The target was the KY-like immunoglobulin-like domain-containing protein of Rotaria sordida, possibly a single domain of it.

Target sequence: MGLFDSSQGLAEVLIRASDSIDFTTSMQRIGHEVNKTTSLVQYDADRQLWQCLFVPQTGGFHTLTIYARKVKQMTTQSSTDDNTYPCVAELGLEVPATFSGAKTFPITYSTFSVHKCQILQPLDGSLKAGSKQTIHCRIPGAHCARLLVDGKWLPEIILKNDIFKTEFTVPKREIMVYVKFANKKNISSYDGLIKYSVH

Starting nanobody, numbered sequentially along the chain: EVQLVESGGGLVQPGGSLRLSCAASGGSVSTGATGWFRQAPGKEREFVAAIILSSGWLAYADSVKGRFTISADNSKNTAYLQMNSLKPEDTAVYYCAKKNPRNKYDWGQGTLVTVSS

The predicted pose of the binder on its target:
């Protein structure tokens, strides 16, 4: 009942966990289908906590679901479907019946949580076409990153202090952030990290 | 897929009580949310109550608070809705819904509750 912050239109859950655990989350209005853009989980390096954010679109009753896995077990198993996350918590969220919101988050991929990445800005998952935006992220252990914009690669940027920061004009189609990590397995390929939609 | 069978509906006078049951198979009431919804003729289906047994969370629509109680019995894999102080406006088909492991809701076929003198 007390998790929803009506002034911000969101709910927040903070988790302390060992370095070998990462998380995914979802939010679901009871009786309705999941919308993947309504939750975001990221590691807050300043607080050393996992930050789970949820943005309801409507009033009423929702469930917040938190899934966890051991990252070390994920990389060492050889079974056919070893990348699943068991559910470790399910919480109820009451949102005032009159509430209506349009806020969404960008989509993040498994590499994002595995490397304890953090989106500093923008947290809005849907960017306005033609606007100037700054993407500012912390990507621990990354060597370089670059944007894919309208199917075309922008120049790669070498990260300093694990920070990826770049300005761009929002195109008519989605934007993807891709990354190369400074480790032996990834020296030749980019991993998908973050996706923004455009409106 | 979770199979759900509602029972316990019927005709009752105003001020009376009924207890609805929702027997689940293919999934457990101890995981995920289980809820009750209702639909009166000519109206949209509305939320009545929900339980998340693992966290102890209970929720009720304002129209039923203080009169209805949701519960679950894990040993029988069954959720219940105790309905007291029934009013004519509670007349509806009552549906059980259960969140399955794929984060979709499975629904029962419904049980009719009629509150009338």

Every structure and binding outcome described here was computed, and none was measured.

## Mutant 1: G32->H/S54->R/S55->R

In the starting nanobody, the first parent, G32 of CDR1 hydrogen-bonded through its backbone to target E90. In CDR2, S54 grazed E90 and S55 hydrogen-bonded to its backbone. Replacing all three was expected to reduce affinity sharply. The mutant had no reliable binding pose. Although arginine complements glutamate in charge, three bulky side chains may have crowded this spot.

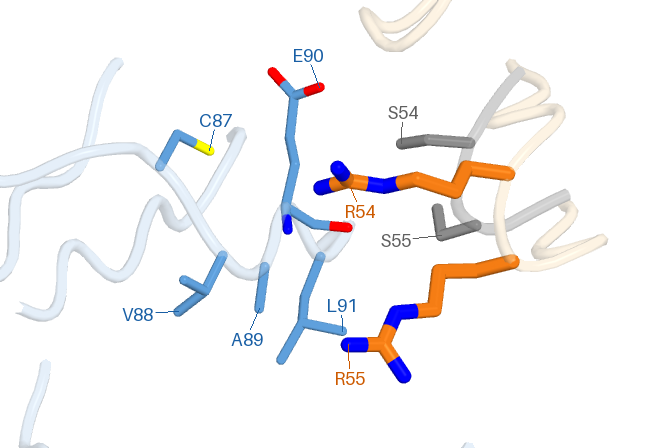
S54->R and S55->R near target C87 to L91, with old side chains in gray, new ones in orange and target residues in blue. Here and below, any dashes link polar atoms that lie close in one sampled model; a bond that most other predictions lack is treated as absent in the text.

## Mutant 2: A33->N/I52->M/Y105->E

Binder A33 in CDR1 lightly touched target T63 and E90, I52 in CDR2 lay against T63, E90 and L91, and Y105 in CDR3 covered Q28, I30 and G31. The mutant was far inferior by the score. It could not be placed on the target with confidence, and the loss could not be assigned to any one mutation.

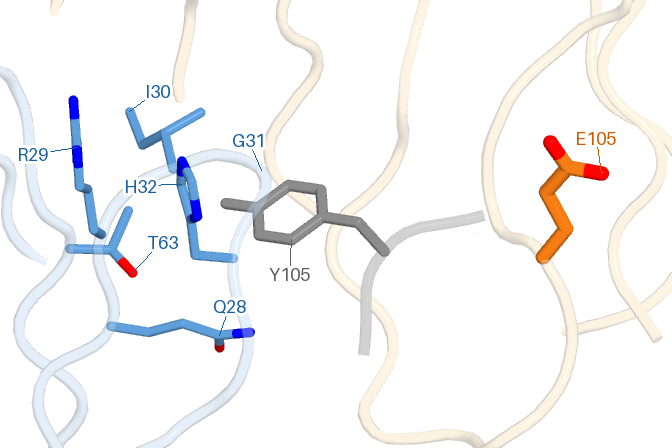
Y105->E overlaid on the parent's pose, beside target Q28, I30 and G31.

## Mutant 3: W57->Y

W57 of CDR2 rested on target I30, F61 and G92. With tyrosine there, predicted affinity fell steeply. No dependable pose remained, suggesting that this largely nonpolar patch needed the broad indole ring, which a smaller phenol could not replace.

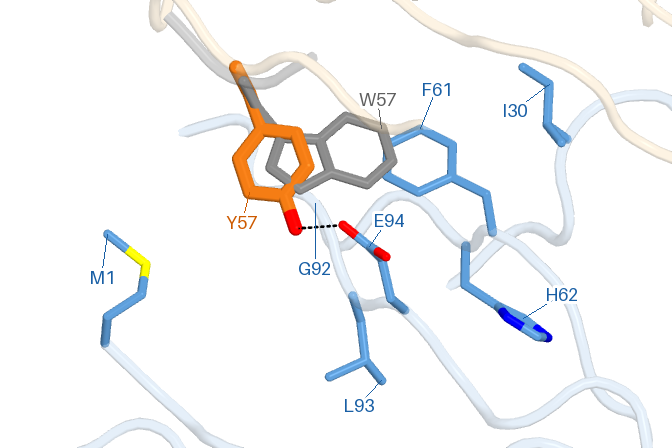
W57->Y with target I30, F61, G92 and L93.

## Mutant 4: A33->R/S55->I

Binder A33 barely reached target T63 and E90, while S55 hydrogen-bonded to the E90 backbone. This pair of mutations was expected to reduce affinity greatly. The model settled on no clear complex. Isoleucine lacks serine's hydroxyl, and arginine may have been too long or too polar for position 33, but the effects were not separated.

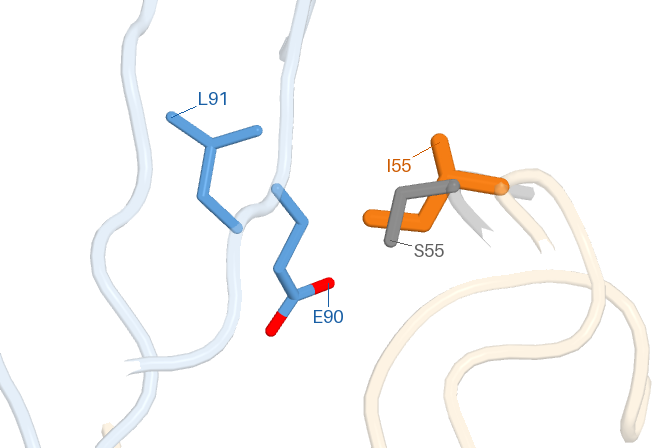
S55->I superimposed on the parent's pose, near target E90 and L91.

## Mutant 5: W57->Y/K99->S

Binder W57 contacted target I30, F61 and G92, and K99 of CDR3 formed a hydrogen bond with T65 and a salt bridge with E90. By the score, the double mutant was much inferior. Its pose was uncertain. Because W57->Y alone had done the same, the result said little about position 99.

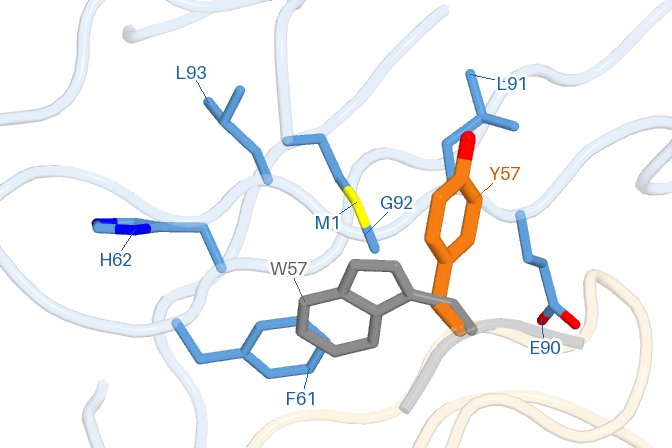
W57->Y near target F61, L91, G92 and L93.

## Mutant 6: I52->P

Binder I52 sat against the target strand residues T63, E90 and L91. Proline was expected to bring a large reduction in affinity. No credible pose was found. Proline offers less nonpolar reach and constrains the backbone, and either property could have disturbed CDR2.

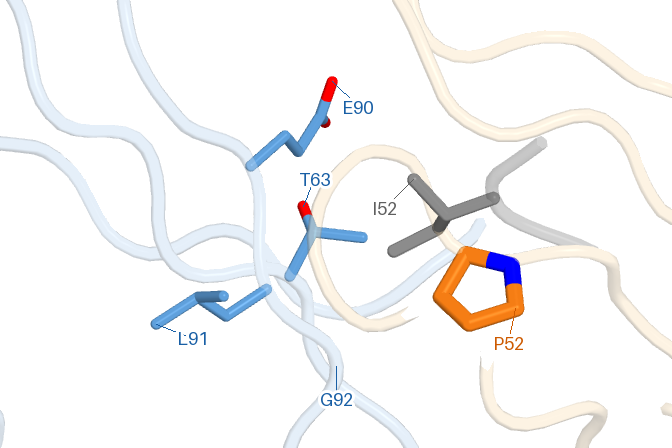
I52->P overlaid on the parent's pose, facing target T63, E90 and L91.

## Mutant 7: N103->D

N103 of CDR3 hydrogen-bonded to target Y67 and, through its backbone, to Q28. Aspartate left predicted affinity about the same, and the parent was kept. D103 preserved both bonds and added contact with target V34. Its close resemblance to asparagine in shape probably explained the tolerance.

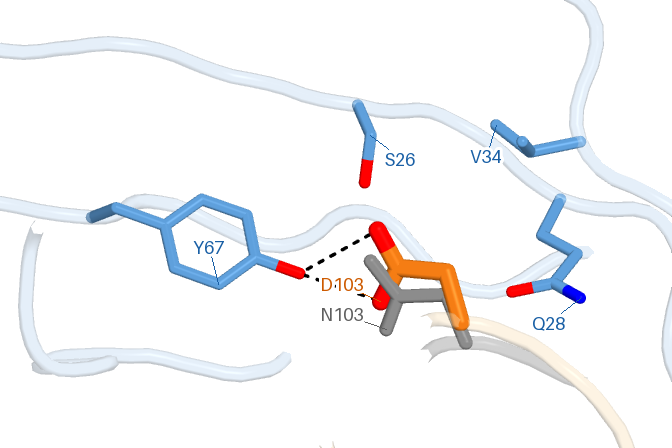
N103->D among target S26, Q28, V34 and Y67.

## Mutant 8: S54->T

Binder S54 only brushed target E90. The threonine mutant was comparable to the parent by the score and was not adopted. T54 made no persistent contact with the target, as might be expected of a conservative change at the rim of an interface.

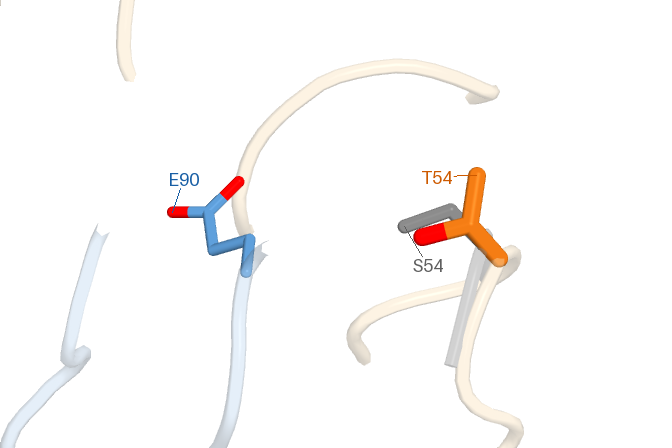
S54->T near target E90.

## Mutant 9: I52->A

This mutation shortened the binder side chain that met target T63, E90 and L91. Affinity was expected to drop sharply. The mutant lacked a reliable pose. Since alanine does not constrain the backbone as proline does, lost packing was the simplest explanation for both results at position 52.

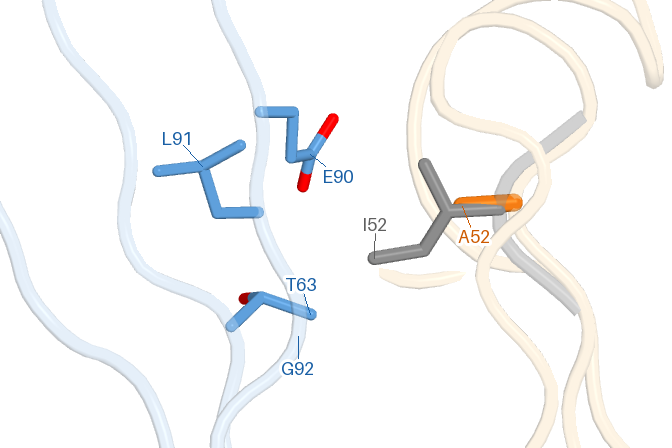
I52->A superimposed on the parent's pose, opposite target T63, E90 and L91.

## Mutant 10: I52->A/S54->N/N103->S

In the parent, I52 contacted target T63, E90 and L91, S54 grazed E90, and N103 bonded to Q28 and Y67. The triple mutant proved far inferior by the score. No convincing complex emerged. I52->A could account for this by itself, and the other mutations did not rescue it.

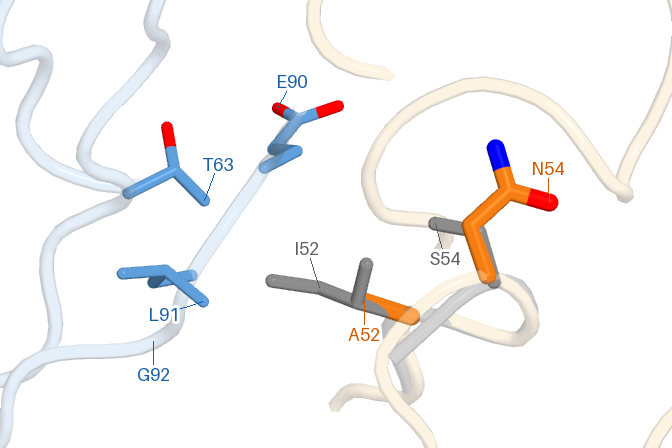
I52->A and S54->N overlaid on the parent's pose, near target T63, E90 and L91.

## Mutant 11: G32->K/I52->L/N103->G

Binder G32 made a backbone hydrogen bond to target E90, I52 lay on T63, E90 and L91, and N103 bonded to Q28 and Y67. Changing them together was expected to reduce affinity severely. The pose became uncertain. Leucine branches differently from isoleucine and may have fitted poorly, though either accompanying mutation could also have been responsible.

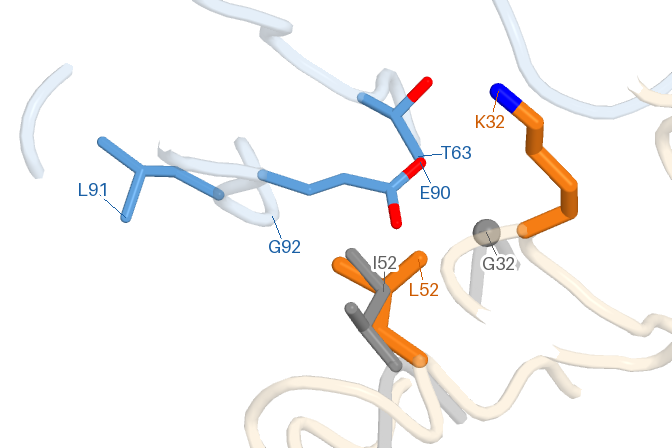
G32->K and I52->L beside target T63, E90, L91 and G92.

## Mutant 12: Y105->E

Binder Y105 lay across target Q28 and the loop residues I30 and G31. Glutamate made the design much inferior by the score. No trustworthy pose was obtained, probably because a flexible, charged side chain could not replace a flat ring on this surface. This mutation alone would have been enough to explain mutant 2.

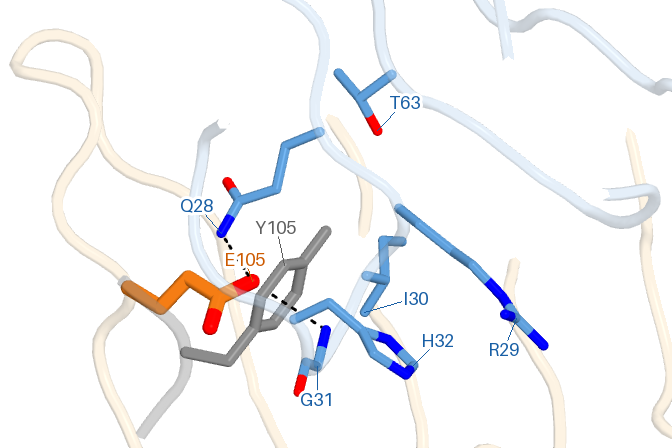
Y105->E beside target Q28, I30 and G31.

## Mutant 13: A33->L

Binder A33 made only glancing contact with target T63 and E90. Leucine was expected to enhance affinity, and this mutant became the parent.

L33 packed against target I30 and T63, apparently filling a space that alanine had left open. Asparagine and arginine, tried here only in combination, would have been less suited to such nonpolar contact. Elsewhere, binder W57 reached target L93, K99 touched T63, and the P101 backbone bonded to Y67. These gains evidently outweighed the loss of the G32 and S55 hydrogen bonds and the I52 contact, all with target E90.

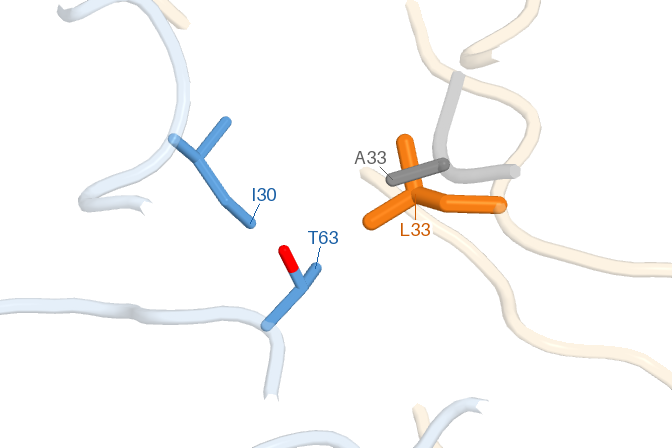
A33->L with target I30 and T63.

## Mutant 14: K99->S

In the new parent, K99 leaned on target T63 and formed a salt bridge with E90. A large reduction in affinity was predicted for serine, so lysine stayed.

S99 had no stable target contact. Binder G32 and I52 regained their contacts with E90, but W57 lost target L93, and P101 lost Y67 and C87. The likely cause was that E90 had been left without a positively charged partner.

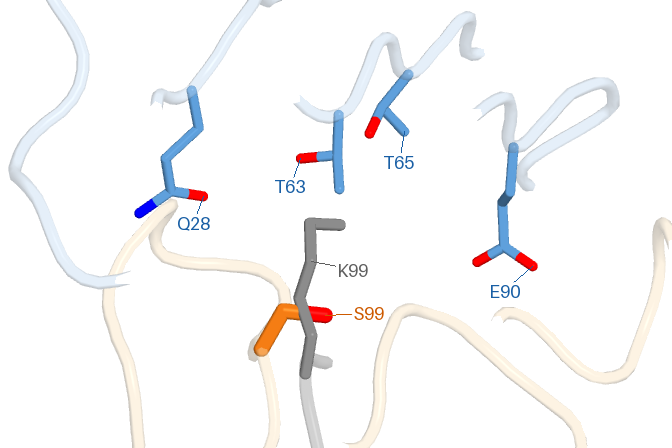
K99->S with target Q28, T63, T65 and E90.

## Mutant 15: I52->F/K99->G/K104->P

Binder I52 now touched target L91, K99 engaged T63 and E90, and K104 of CDR3 had no lasting target contact. This mutant was far inferior by the score. It gave no reliable pose. Losing the salt bridge was one plausible cause, but a bulky ring at 52 or a proline in CDR3 could also have contributed.

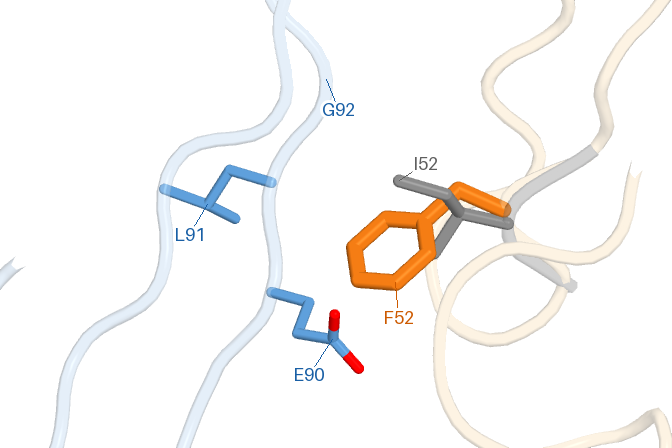
I52->F overlaid on the parent's pose, near target E90, L91 and G92.

## Mutant 16: G32->R/K99->S/P101->D

Binder G32 barely met target E90, K99 contacted T63 and paired with E90, and P101 of CDR3 touched C87 and bonded through its backbone to Y67. Together the mutations were expected to enhance affinity, and all three were carried forward.

R32 formed a salt bridge with target E90 and lay against E90 and C87. S99 hydrogen-bonded to E90, and D101 rested on Y67. The binder's L33 backbone also bonded to E90, while N103 lost target Q28 and packed against Y67. Arginine appeared to have taken over the role of K99, which would explain why K99->S, so costly alone, was now tolerated. The share due to D101 was unknown.

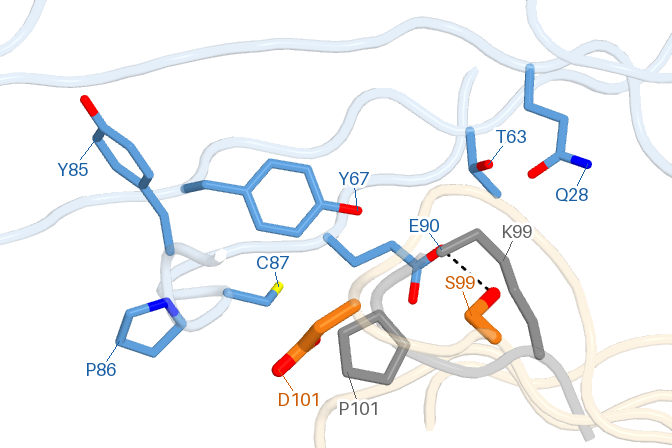
K99->S and P101->D with target T63, Y67, C87 and E90.

## Mutant 17: V29->I/N103->D

V29 of CDR1 had no consistent target contact. Binder N103 hydrogen-bonded to target S26 and Y67 and touched V34 and Y67. The mutant was superior by the score and replaced the parent.

D103 kept those contacts and added a salt bridge to K36, in a target helix, while I29 still made no steady contact. N103->D had been neutral in mutant 7, where that bridge was absent, so the intervening mutations may have brought K36 within reach. An indirect contribution from I29 could not be excluded.

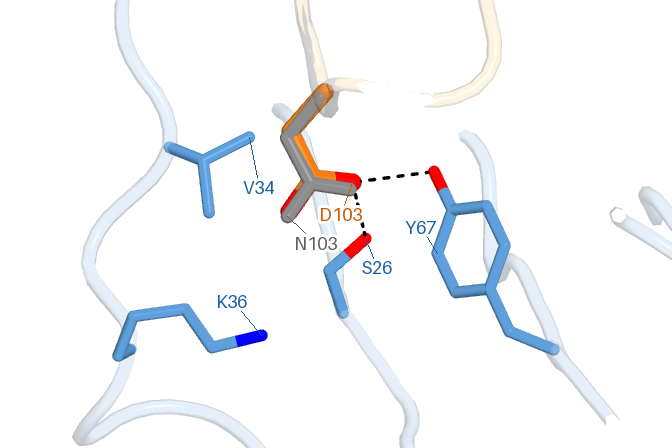
N103->D with target S26, V34, K36 and Y67.

## Mutant 18: R32->G

Binder R32 lay on target C87 and formed a salt bridge with E90. Restoring glycine was expected to reduce affinity greatly, and the parent was retained.

G32, S54 and S55 all hydrogen-bonded to target E90, but binder L33 lost its bond to E90, I52 lost L91, and W57 lost L93. The new neutral bonds apparently could not replace the charge pair and packing. As in mutant 14, the design suffered when neither position 32 nor 99 was positively charged.

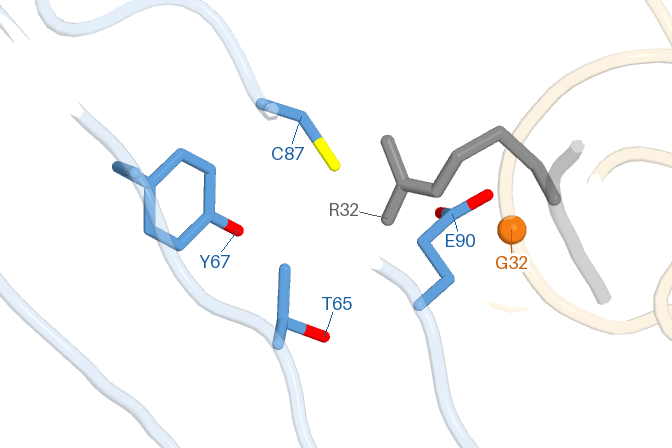
R32->G with target T65, Y67, C87 and E90.

## The resulting design

The best design was mutant 17, which carried V29->I/G32->R/A33->L/K99->S/P101->D/N103->D. It was far superior to the starting nanobody by the score, and its interface was predicted with confidence.

Final sequence: EVQLVESGGGLVQPGGSLRLSCAASGGSISTRLTGWFRQAPGKEREFVAAIILSSGWLAYADSVKGRFTISADNSKNTAYLQMNSLKPEDTAVYYCAKSNDRDKYDWGQGTLVTVSS

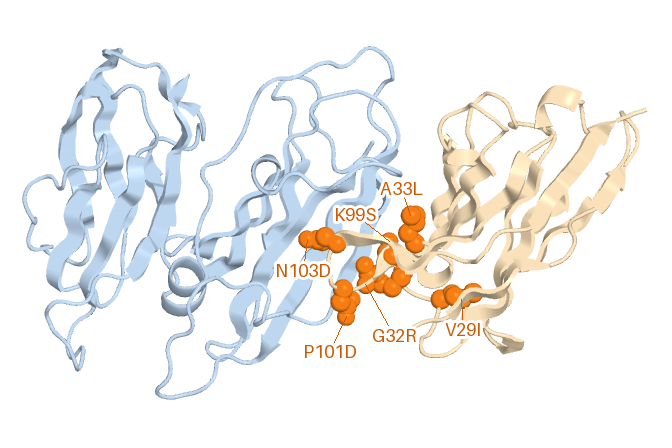
The final complex, with the target in pale blue, the binder in pale orange and the side chains that differ from the start as orange spheres.

The predictions favored a binder that covered the largely nonpolar surface formed by target I30, F61, T63 and L91 to L93. This called for tryptophan at binder position 57, isoleucine at 52 and leucine at 33, supported by framework F37 and F47 on target I30 and by F47 and A59 on F61. Tyrosine at 105 covered target G31.

They also favored a positive partner for target E90. Binder K99 served initially, and the best design used R32, with a hydrogen bond from S99. Near target S26, Y67 and K36, aspartate at binder 103 offered hydrogen bonds and a salt bridge, although its benefit was not isolated. Position 54 tolerated a conservative change.

The changes that the predictions disfavored were shortening I52, exchanging W57 for tyrosine, placing glutamate at 105, and removing the positive charge beside target E90 without supplying another.